A single arginine, on a strand of the bacterial gas vesicle protein GvpR, stood in the midst of the site studied here. To one side of it lay a patch of aromatic rings, and to the other its strand ran on with backbone groups open to hydrogen bonding. The binder was a nanobody (VHH).

Target sequence: MSVSDIGKSISKFSQEFFKQDAAIIGMKSVDSNWIIEIEVMVYDEYMREKAKRPLVETYEIELDKSYVIKSFKRLRMREKGSIEELYEE

Starting nanobody: QVQLQESGGGLVQPGGSLRLSCAASGFTFSDNFMYWVRQAPEKGLEWVSTIYNGNGNTYYKDSVKGRFTVSRDNAKNTLYLQMNSLKPEDAAQYYCAADEERGGDFETYRGQGTQVTVSS

Backbone model:
Amino acid sequence: MSVSDIGKSISKFSQEFFKQDAAIIGMKSVDSNWIIEIEVMVYDEYMREKAKRPLVETYEIELDKSYVIKSFKRLRMREKGSIEELYEE
Amino acid sequence: QVQLQESGGGLVQPGGSLRLSCAASGFTFSDNFMYWVRQAPEKGLEWVSTIYNGNGNTYYKDSVKGRFTVSRDNAKNTLYLQMNSLKPEDAAQYYCAADEERGGDFETYRGQGTQVTVSS
Repeated sequence: MSVSDIGKSISKFSQEFFKQDAAIIGMKSVDSNWIIEIEVMVYDEYMREKAKRPLVETYEIELDKSYVIKSFKRLRMREKGSIEELYEE
Repeated sequence: QVQLQESGGGLVQPGGSLRLSCAASGFTFSDNFMYWVRQAPEKGLEWVSTIYNGNGNTYYKDSVKGRFTVSRDNAKNTLYLQMNSLKPEDAAQYYCAADEERGGDFETYRGQGTQVTVSS
């Protein structure tokens, strides 16, 4: 079950790196790899204290056909509940 | 502009060690993800390790865990990769990369790389 294996890889990564679960918000197959978007709440005290509202960050994770992480990167940051994301300004 | 320059590559025997450096300019280490990636001949880019400069959290590819250590010196704007117990399969061009926020989006920048050769 490919969706279950993706979920296991993402859960392992998010628990190890972010010390929390991450929400999968997007998924697509590209050339036998998987491109997964996840959303993570920001618990870094420095970043949290700078924001007026809770912050979330979106990451892109590439998994190979064996569901091993090939790469990941941070895509964007926004305040939770912000309407500005509709205009990307 | 963001610039990254790797150094410290070279020739080493199996079981040996190397320390790679990545000097950064054009931004201040504070809230950046930084990465080591590598590329061997006839292979695509392979992610090796990540560090978040804000809190120092790290994550490693399973095959290098326990052998490689990523670290940073924020005062010198420099990222390091300590590679111990090197194996022939670790031979590759090694690149460092860093992200930076631009208007709510993050862009990733990569250096020119440094070559690591492991020969028996």

All structures and binding outcomes were computed from models of the complex, and none was measured. Residues were numbered sequentially along each chain, without an antibody numbering scheme. Each step altered the best design so far, called the parent.

At the start, the target arginine, R74, met binder D31, F33 and D99. CDR2 covered target F13, F17 and F72, framework W47 rested on target K70 and S71, and CDR3 ran along the target strand from R74 to M77.

## Step 1: Y52F

The change Y52F removed the hydroxyl from a CDR2 tyrosine that only grazed target F17 and R74. The variant scored far below the parent and was dropped. It had no reliable pose, and the tyrosine's faint contacts did not explain so large a loss.

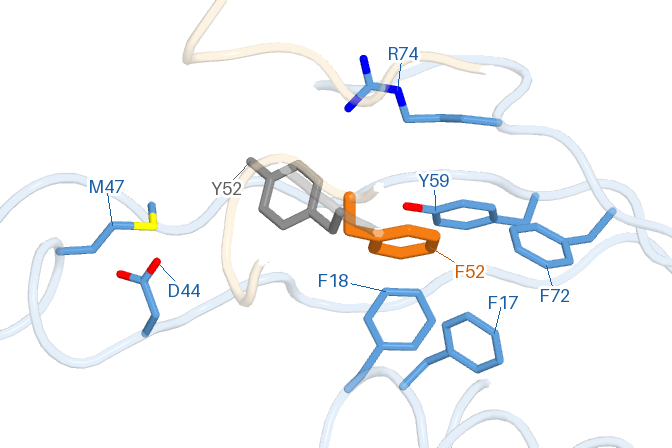
Y52F, with the old side chain in gray, the new one in orange and target residues, including F17, F18 and R74, in blue. Here and below, any dashes link polar atoms that lie close in one sampled model; the description keeps to bonds found in a majority of the models.

## Step 2: D99L

In CDR3, D99L replaced an aspartate that formed a salt bridge with target R74. Predicted affinity fell sharply, and D99 stayed. The complex could not be modelled with confidence. Leucine branches much like aspartate but has no charge, so it probably left the arginine facing a hydrophobic group in place of a counter-ion.

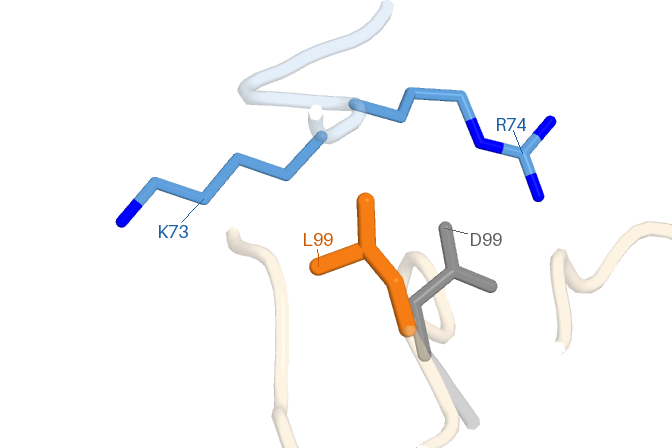
D99L laid onto the parent's pose, beside target K73 and R74.

## Step 3: Y52R/E101R

Y52R/E101R put arginines at two lightly engaged positions: Y52 in CDR2 brushed target F17 and R74, and E101 in CDR3 brushed target M77. The pair outperformed the parent in silico and was carried forward.

R52 lay against target F17 and F18, and R101 against target M77, while binder F33 lost contact with target F72. Arginine's long chain and flat end can both cover nonpolar surfaces, which may have explained the gain. This step could not divide the credit between the changes.

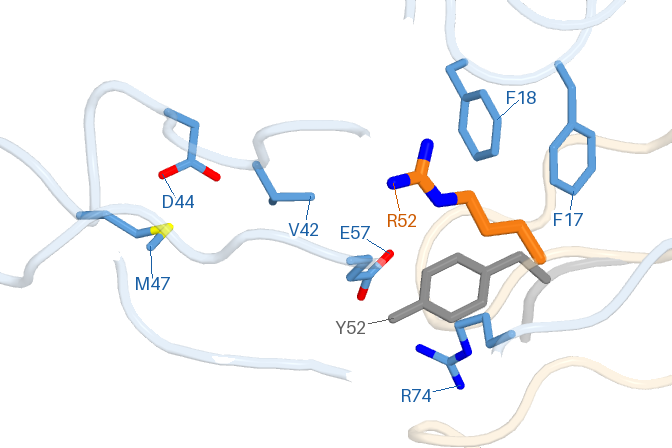
Y52R among target residues including F17, F18, E57 and R74.

## Step 4: T108Y

T108Y enlarged a CDR3 threonine that had no consistent contact with the target. The variant was predicted to bind more tightly and became the parent. Y108 leaned on target K73 and hydrogen-bonded to the backbone of R74. The tyrosine apparently spanned a gap that threonine could not, offering both a ring for packing and a polar tip.

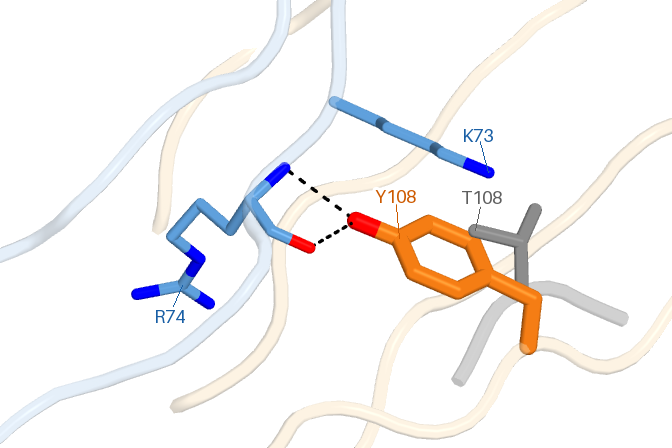
T108Y beside target K73 and R74.

## Step 5: F33D

In CDR1, F33D put an acid in place of a ring that contacted target F17, Y59 and R74. It scored far below the parent and was discarded. No trustworthy pose emerged. Despite the nearby arginine, a carboxylate may have been too costly to strip of water beside the target's aromatic rings.

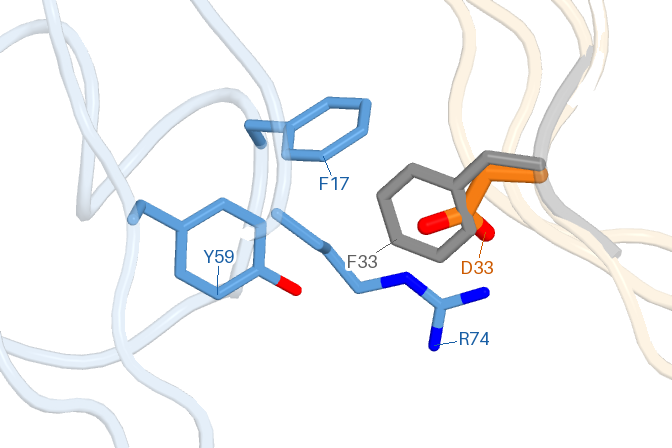
F33D placed on the parent's pose, with target F17, Y59 and R74.

## Step 6: D99E

D99E added one methylene to the binder acid paired with target R74. The change was predicted to diminish binding, so aspartate was retained.

E99 still made the salt bridge. Elsewhere, binder R52 gained a salt bridge to target E57 and a hydrogen bond to target Y59, but also came near the positive charge of R74. The longer acid may have rearranged this charged cluster unfavorably, suggesting that reach mattered as well as charge.

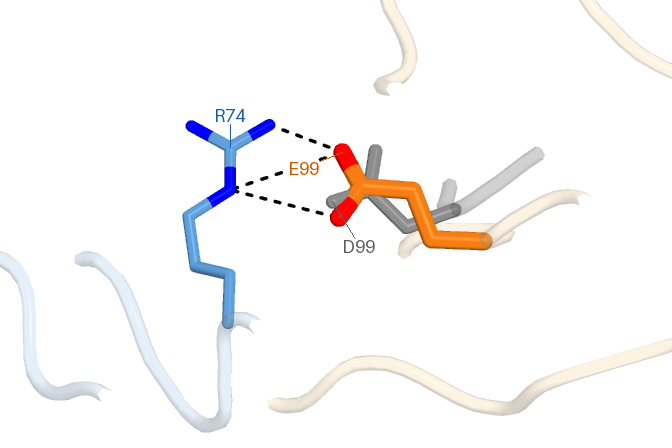
D99E next to target R74.

## Step 7: F106W

F106W enlarged a CDR3 ring that lay across target R74, L75, R76 and M77, at a position whose backbone hydrogen-bonded to that of L75. The variant underperformed badly in silico and was set aside. Its placement on the target was uncertain. The bulkier indole possibly could not fit while the two backbones stayed paired.

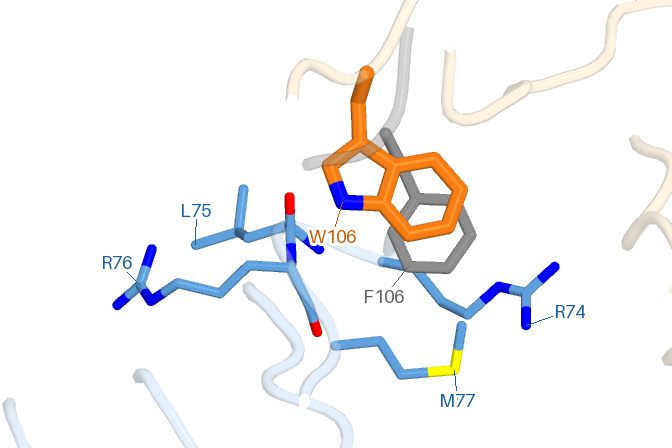
F106W overlaid on the parent's pose, along target R74, L75, R76 and M77.

## Step 8: R52Y

R52Y restored the original tyrosine where the binder's arginine rested on target F17, leaving R101 and Y108 in place. Predicted affinity fell steeply, and R52 was kept.

The pose shifted, with Y52 meeting target D44. Binder N57 lost its hold on target F17, and binder Y59 left target F72. This reversal isolated position 52 and suggested that, in this parent, arginine helped seat CDR2 on the aromatic patch. The contribution of R101 remained unresolved.

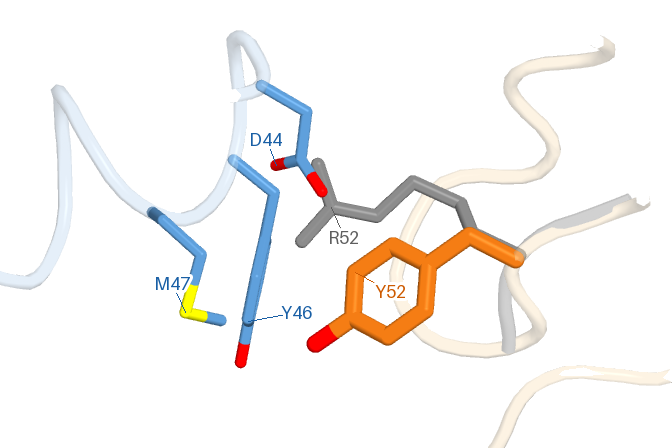
R52Y with the parent laid onto the new pose, near target D44, Y46 and M47.

## Step 9: N57K

N57K replaced a CDR2 asparagine that touched target F17 and hydrogen-bonded to its backbone. The variant was predicted to bind more weakly and was not kept.

K57 lost those contacts and sat near target K19. Binder Y59 also parted from target F72, although W47 gained a backbone hydrogen bond with target K70. Trading the asparagine's hydrogen bond for repulsion between lysines was the likely cost.

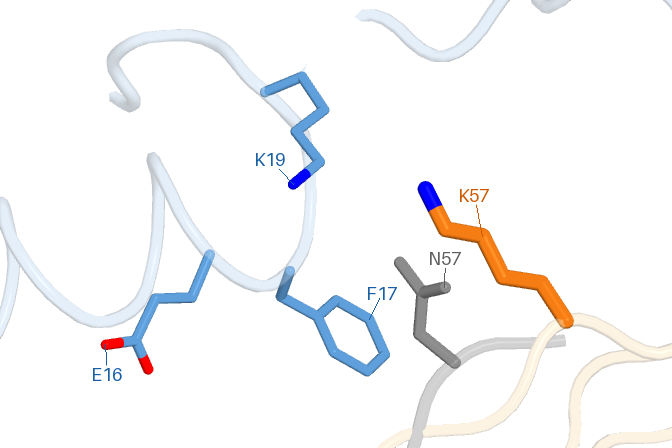
N57K with target E16, F17 and K19.

## Step 10: F33N

F33N put a small neutral amide where the CDR1 ring met target F17, Y59 and R74. It scored above the parent and took its place.

N33 hydrogen-bonded to target Y59 and stayed against R74. In CDR2, T50 now reached target F17, R52 formed a salt bridge with target E57, and N57 contacted target K19. The smaller residue may have let the neighboring loop settle closer. Because asparagine and aspartate are similar in size, the earlier F33D result probably reflected charge or the lack of a hydrogen-bond donor more than loss of the ring.

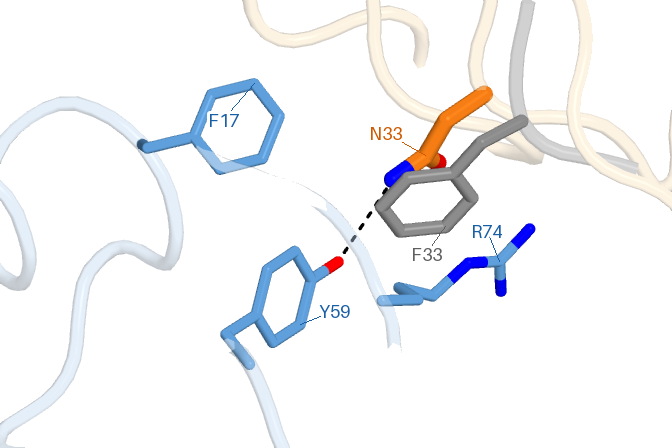
F33N beside target F17, Y59 and R74.

## Step 11: T50V/N57M

T50V/N57M made CDR2 more hydrophobic. T50 had contacted target F17 and F72, while N57 had bonded to the F17 backbone and touched target K19. The pair scored far below the parent and was dropped.

V50 kept the same partners, and M57 spread over target F17, F18 and K19 without the hydrogen bond. Binder N33 gained a hydrogen bond to target R74, but D31 lost its own, and W47 left target S71. Added nonpolar contact seemingly could not replace the polar anchoring, though neither change could be blamed alone.

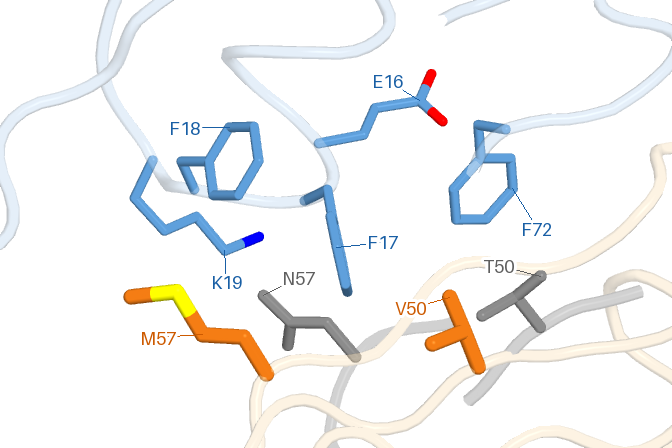
T50V/N57M with target E16, F17, F18, K19 and F72.

## Step 12: Y108D

Y108D exchanged the CDR3 tyrosine that lay on target K73 and bonded to the R74 backbone for a short acid. The change was predicted to diminish binding greatly, and Y108 stayed. No dependable pose was found. Although its charge complemented this basic stretch, aspartate, like the original threonine, probably lacked the reach and surface of tyrosine.

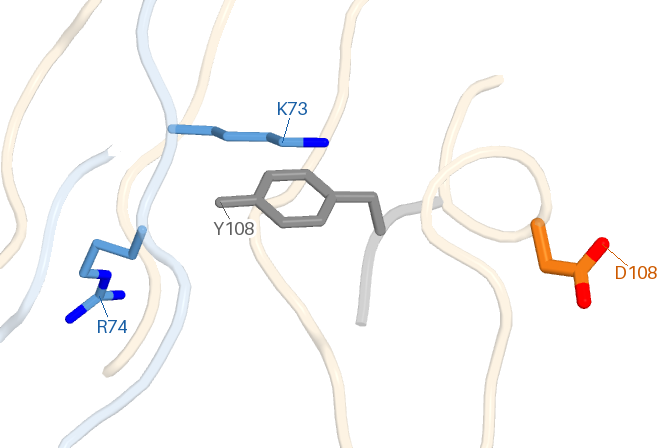
Y108D laid onto the parent's pose, by target K73 and R74.

## Step 13: N33K

N33K introduced a long cation where the binder's asparagine bonded to target Y59 and touched R74. Predicted affinity fell a long way, leaving the parent unchanged.

K33 formed a salt bridge with target E57 but also approached R74, and the binder shifted. Framework V37, L45 and W47 found new contacts at target F72, I69 and E16, respectively, while D31 lost target R74 and W47 lost target K70 and S71. With both aspartate and lysine faring poorly, position 33 appeared to prefer a neutral residue.

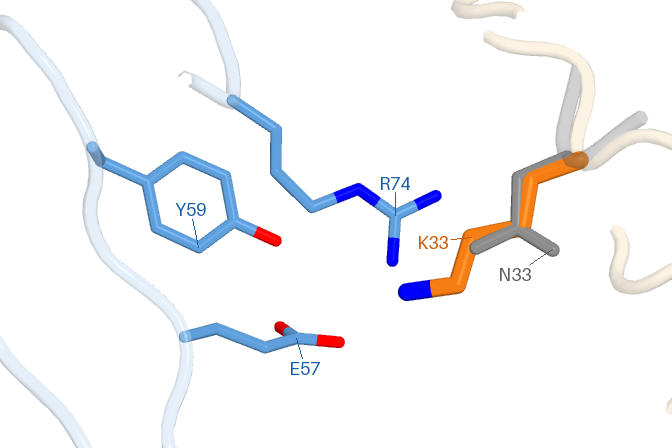
N33K with the parent laid onto the new pose, showing target E57, Y59 and R74.

## Step 14: F106P

F106P placed proline at the CDR3 position that covered target R74 through M77 and paired with the L75 backbone. The variant was predicted to bind far more weakly and was discarded.

The nanobody adopted a different pose, with P106 against target S11. Proline has neither an aromatic face nor a backbone NH, so it probably undid the packing and the strand pairing together.

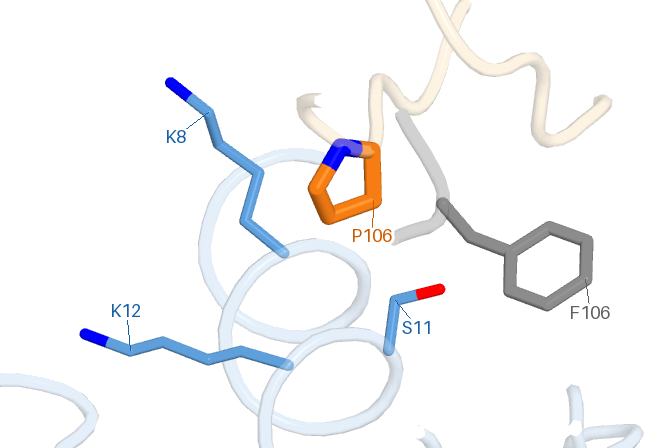
F106P with the parent laid onto the new pose, near target K8, S11 and K12.

## Step 15: D105P

D105P replaced a CDR3 aspartate that formed a salt bridge with target R78. It underperformed the parent by a wide margin in silico and was not kept. The models gave no reliable placement. The cause could have been the missing charge, or a backbone stiffened between binder G104 and F106, both of which had paired with the target strand.

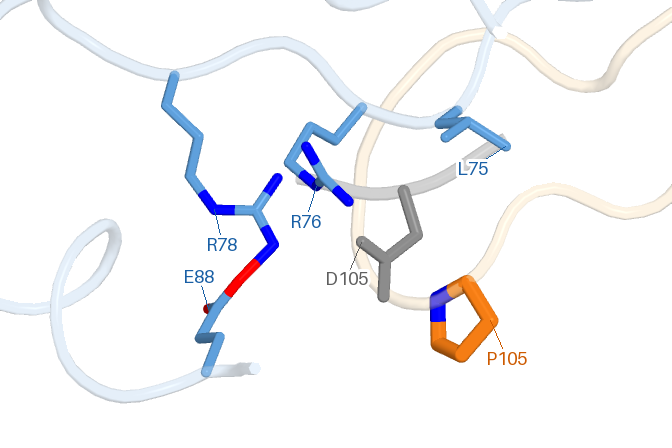
D105P on the parent's pose, with target L75, R76, R78 and E88.

## Step 16: R52I/N57R

R52I/N57R altered two CDR2 residues. R52 had covered target F17 and F18 and paired with E57, while binder N57 had bonded to the F17 backbone and touched target K19. The variant scored far below the parent, which was retained.

Its pose was too uncertain to assign contacts. Isoleucine could not preserve the salt bridge, and R57 may have been repelled by target K19, as lysine seemed to be. The two effects were not separated.

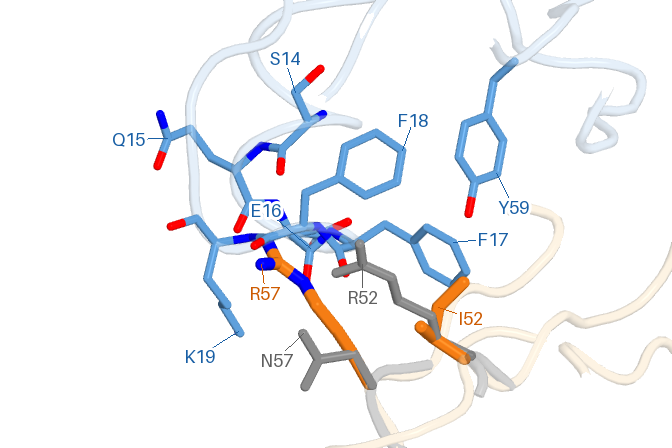
R52I/N57R on the parent's pose, with target residues including F17, F18, K19 and Y59.

## Step 17: N53D/T58M

N53D/T58M changed two marginal CDR2 contacts: N53 skimmed target E57 and R74, and T58 skimmed target E16 and F17. Predicted affinity fell, and neither change was kept.

D53 gained a salt bridge to target R74 but sat near the acidic E57, while M58 scarcely reached target E16. Among other rearrangements, binder D31 lost its hydrogen bond to R74, and N33 exchanged packing on that arginine for a hydrogen bond. Repulsion and disturbance around R74 may have outweighed the new bridge, although a cost from M58 could not be excluded.

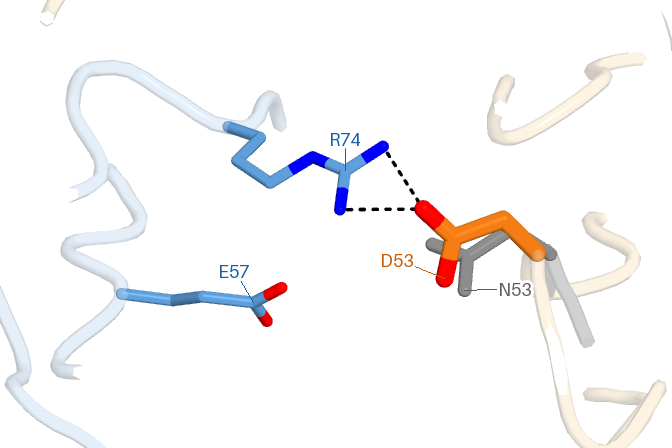
N53D beside target E57 and R74.

## Step 18: N32S

N32S shortened a CDR1 residue that made only glancing contact with target R74. The change was predicted to boost binding and was kept. S32 touched R74 just as lightly, so the contacts did not explain the gain. An effect on loop shape between binder D31 and N33 was one possibility.

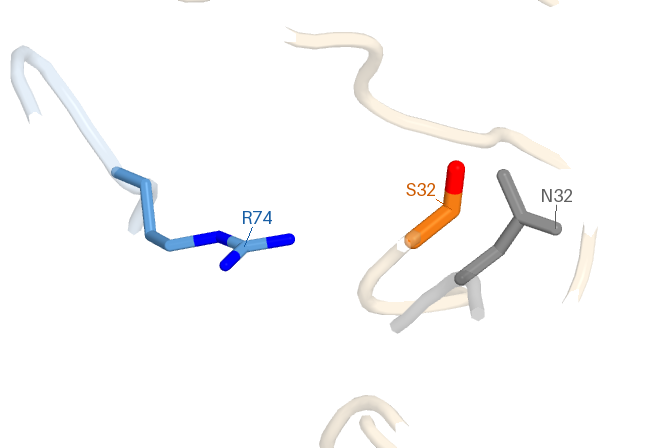
N32S near target R74.

## The resulting design

The best design carried N32S/F33N/Y52R/E101R/T108Y. It scored far above the starting nanobody, and its interface was predicted with confidence.

Final nanobody: QVQLQESGGGLVQPGGSLRLSCAASGFTFSDSNMYWVRQAPEKGLEWVSTIRNGNGNTYYKDSVKGRFTVSRDNAKNTLYLQMNSLKPEDAAQYYCAADERRGGDFEYYRGQGTQVTVSS

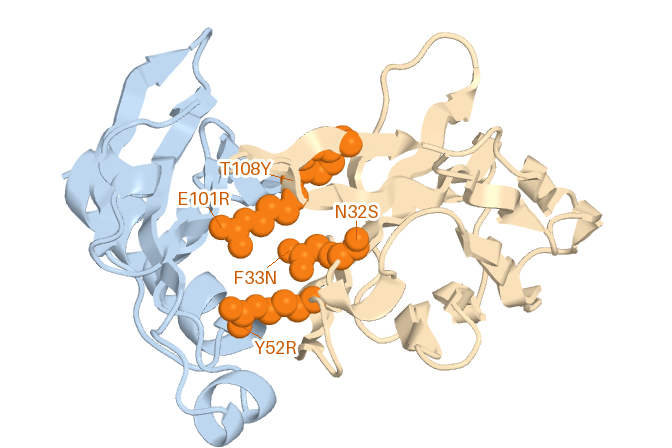
The whole final complex, with the target in pale blue, the binder in pale orange and side chains that differ from the start as orange spheres.

## What the predictions favored

Around target R74, the predictions favored a short acid at binder position 99, a backbone hydrogen bond from D31, and a small neutral amide at 33 that could bond to target Y59. Serine was preferred to asparagine at 32, for unclear reasons.

Along the target strand, they favored backbone pairing through binder G104 and F106, with phenylalanine at 106 and a tyrosine at 108 long enough to reach target K73. R101 added contact with target M77, though it was never tested alone.

On the aromatic patch, they favored arginine at binder position 52, covering target F17 and F18 while pairing with E57, and asparagine at binder position 57, bonding to the F17 backbone. Binder W47, T50 and Y59 completed that surface.

The models disfavored charge at binder position 33, lysine at 57, a longer acid or leucine at 99, proline at 105 or 106, tryptophan at 106 and aspartate at 108. Variants that gained a salt bridge while bringing like charges together also scored below their parents, so the predictions favored charges that suited their whole neighborhood.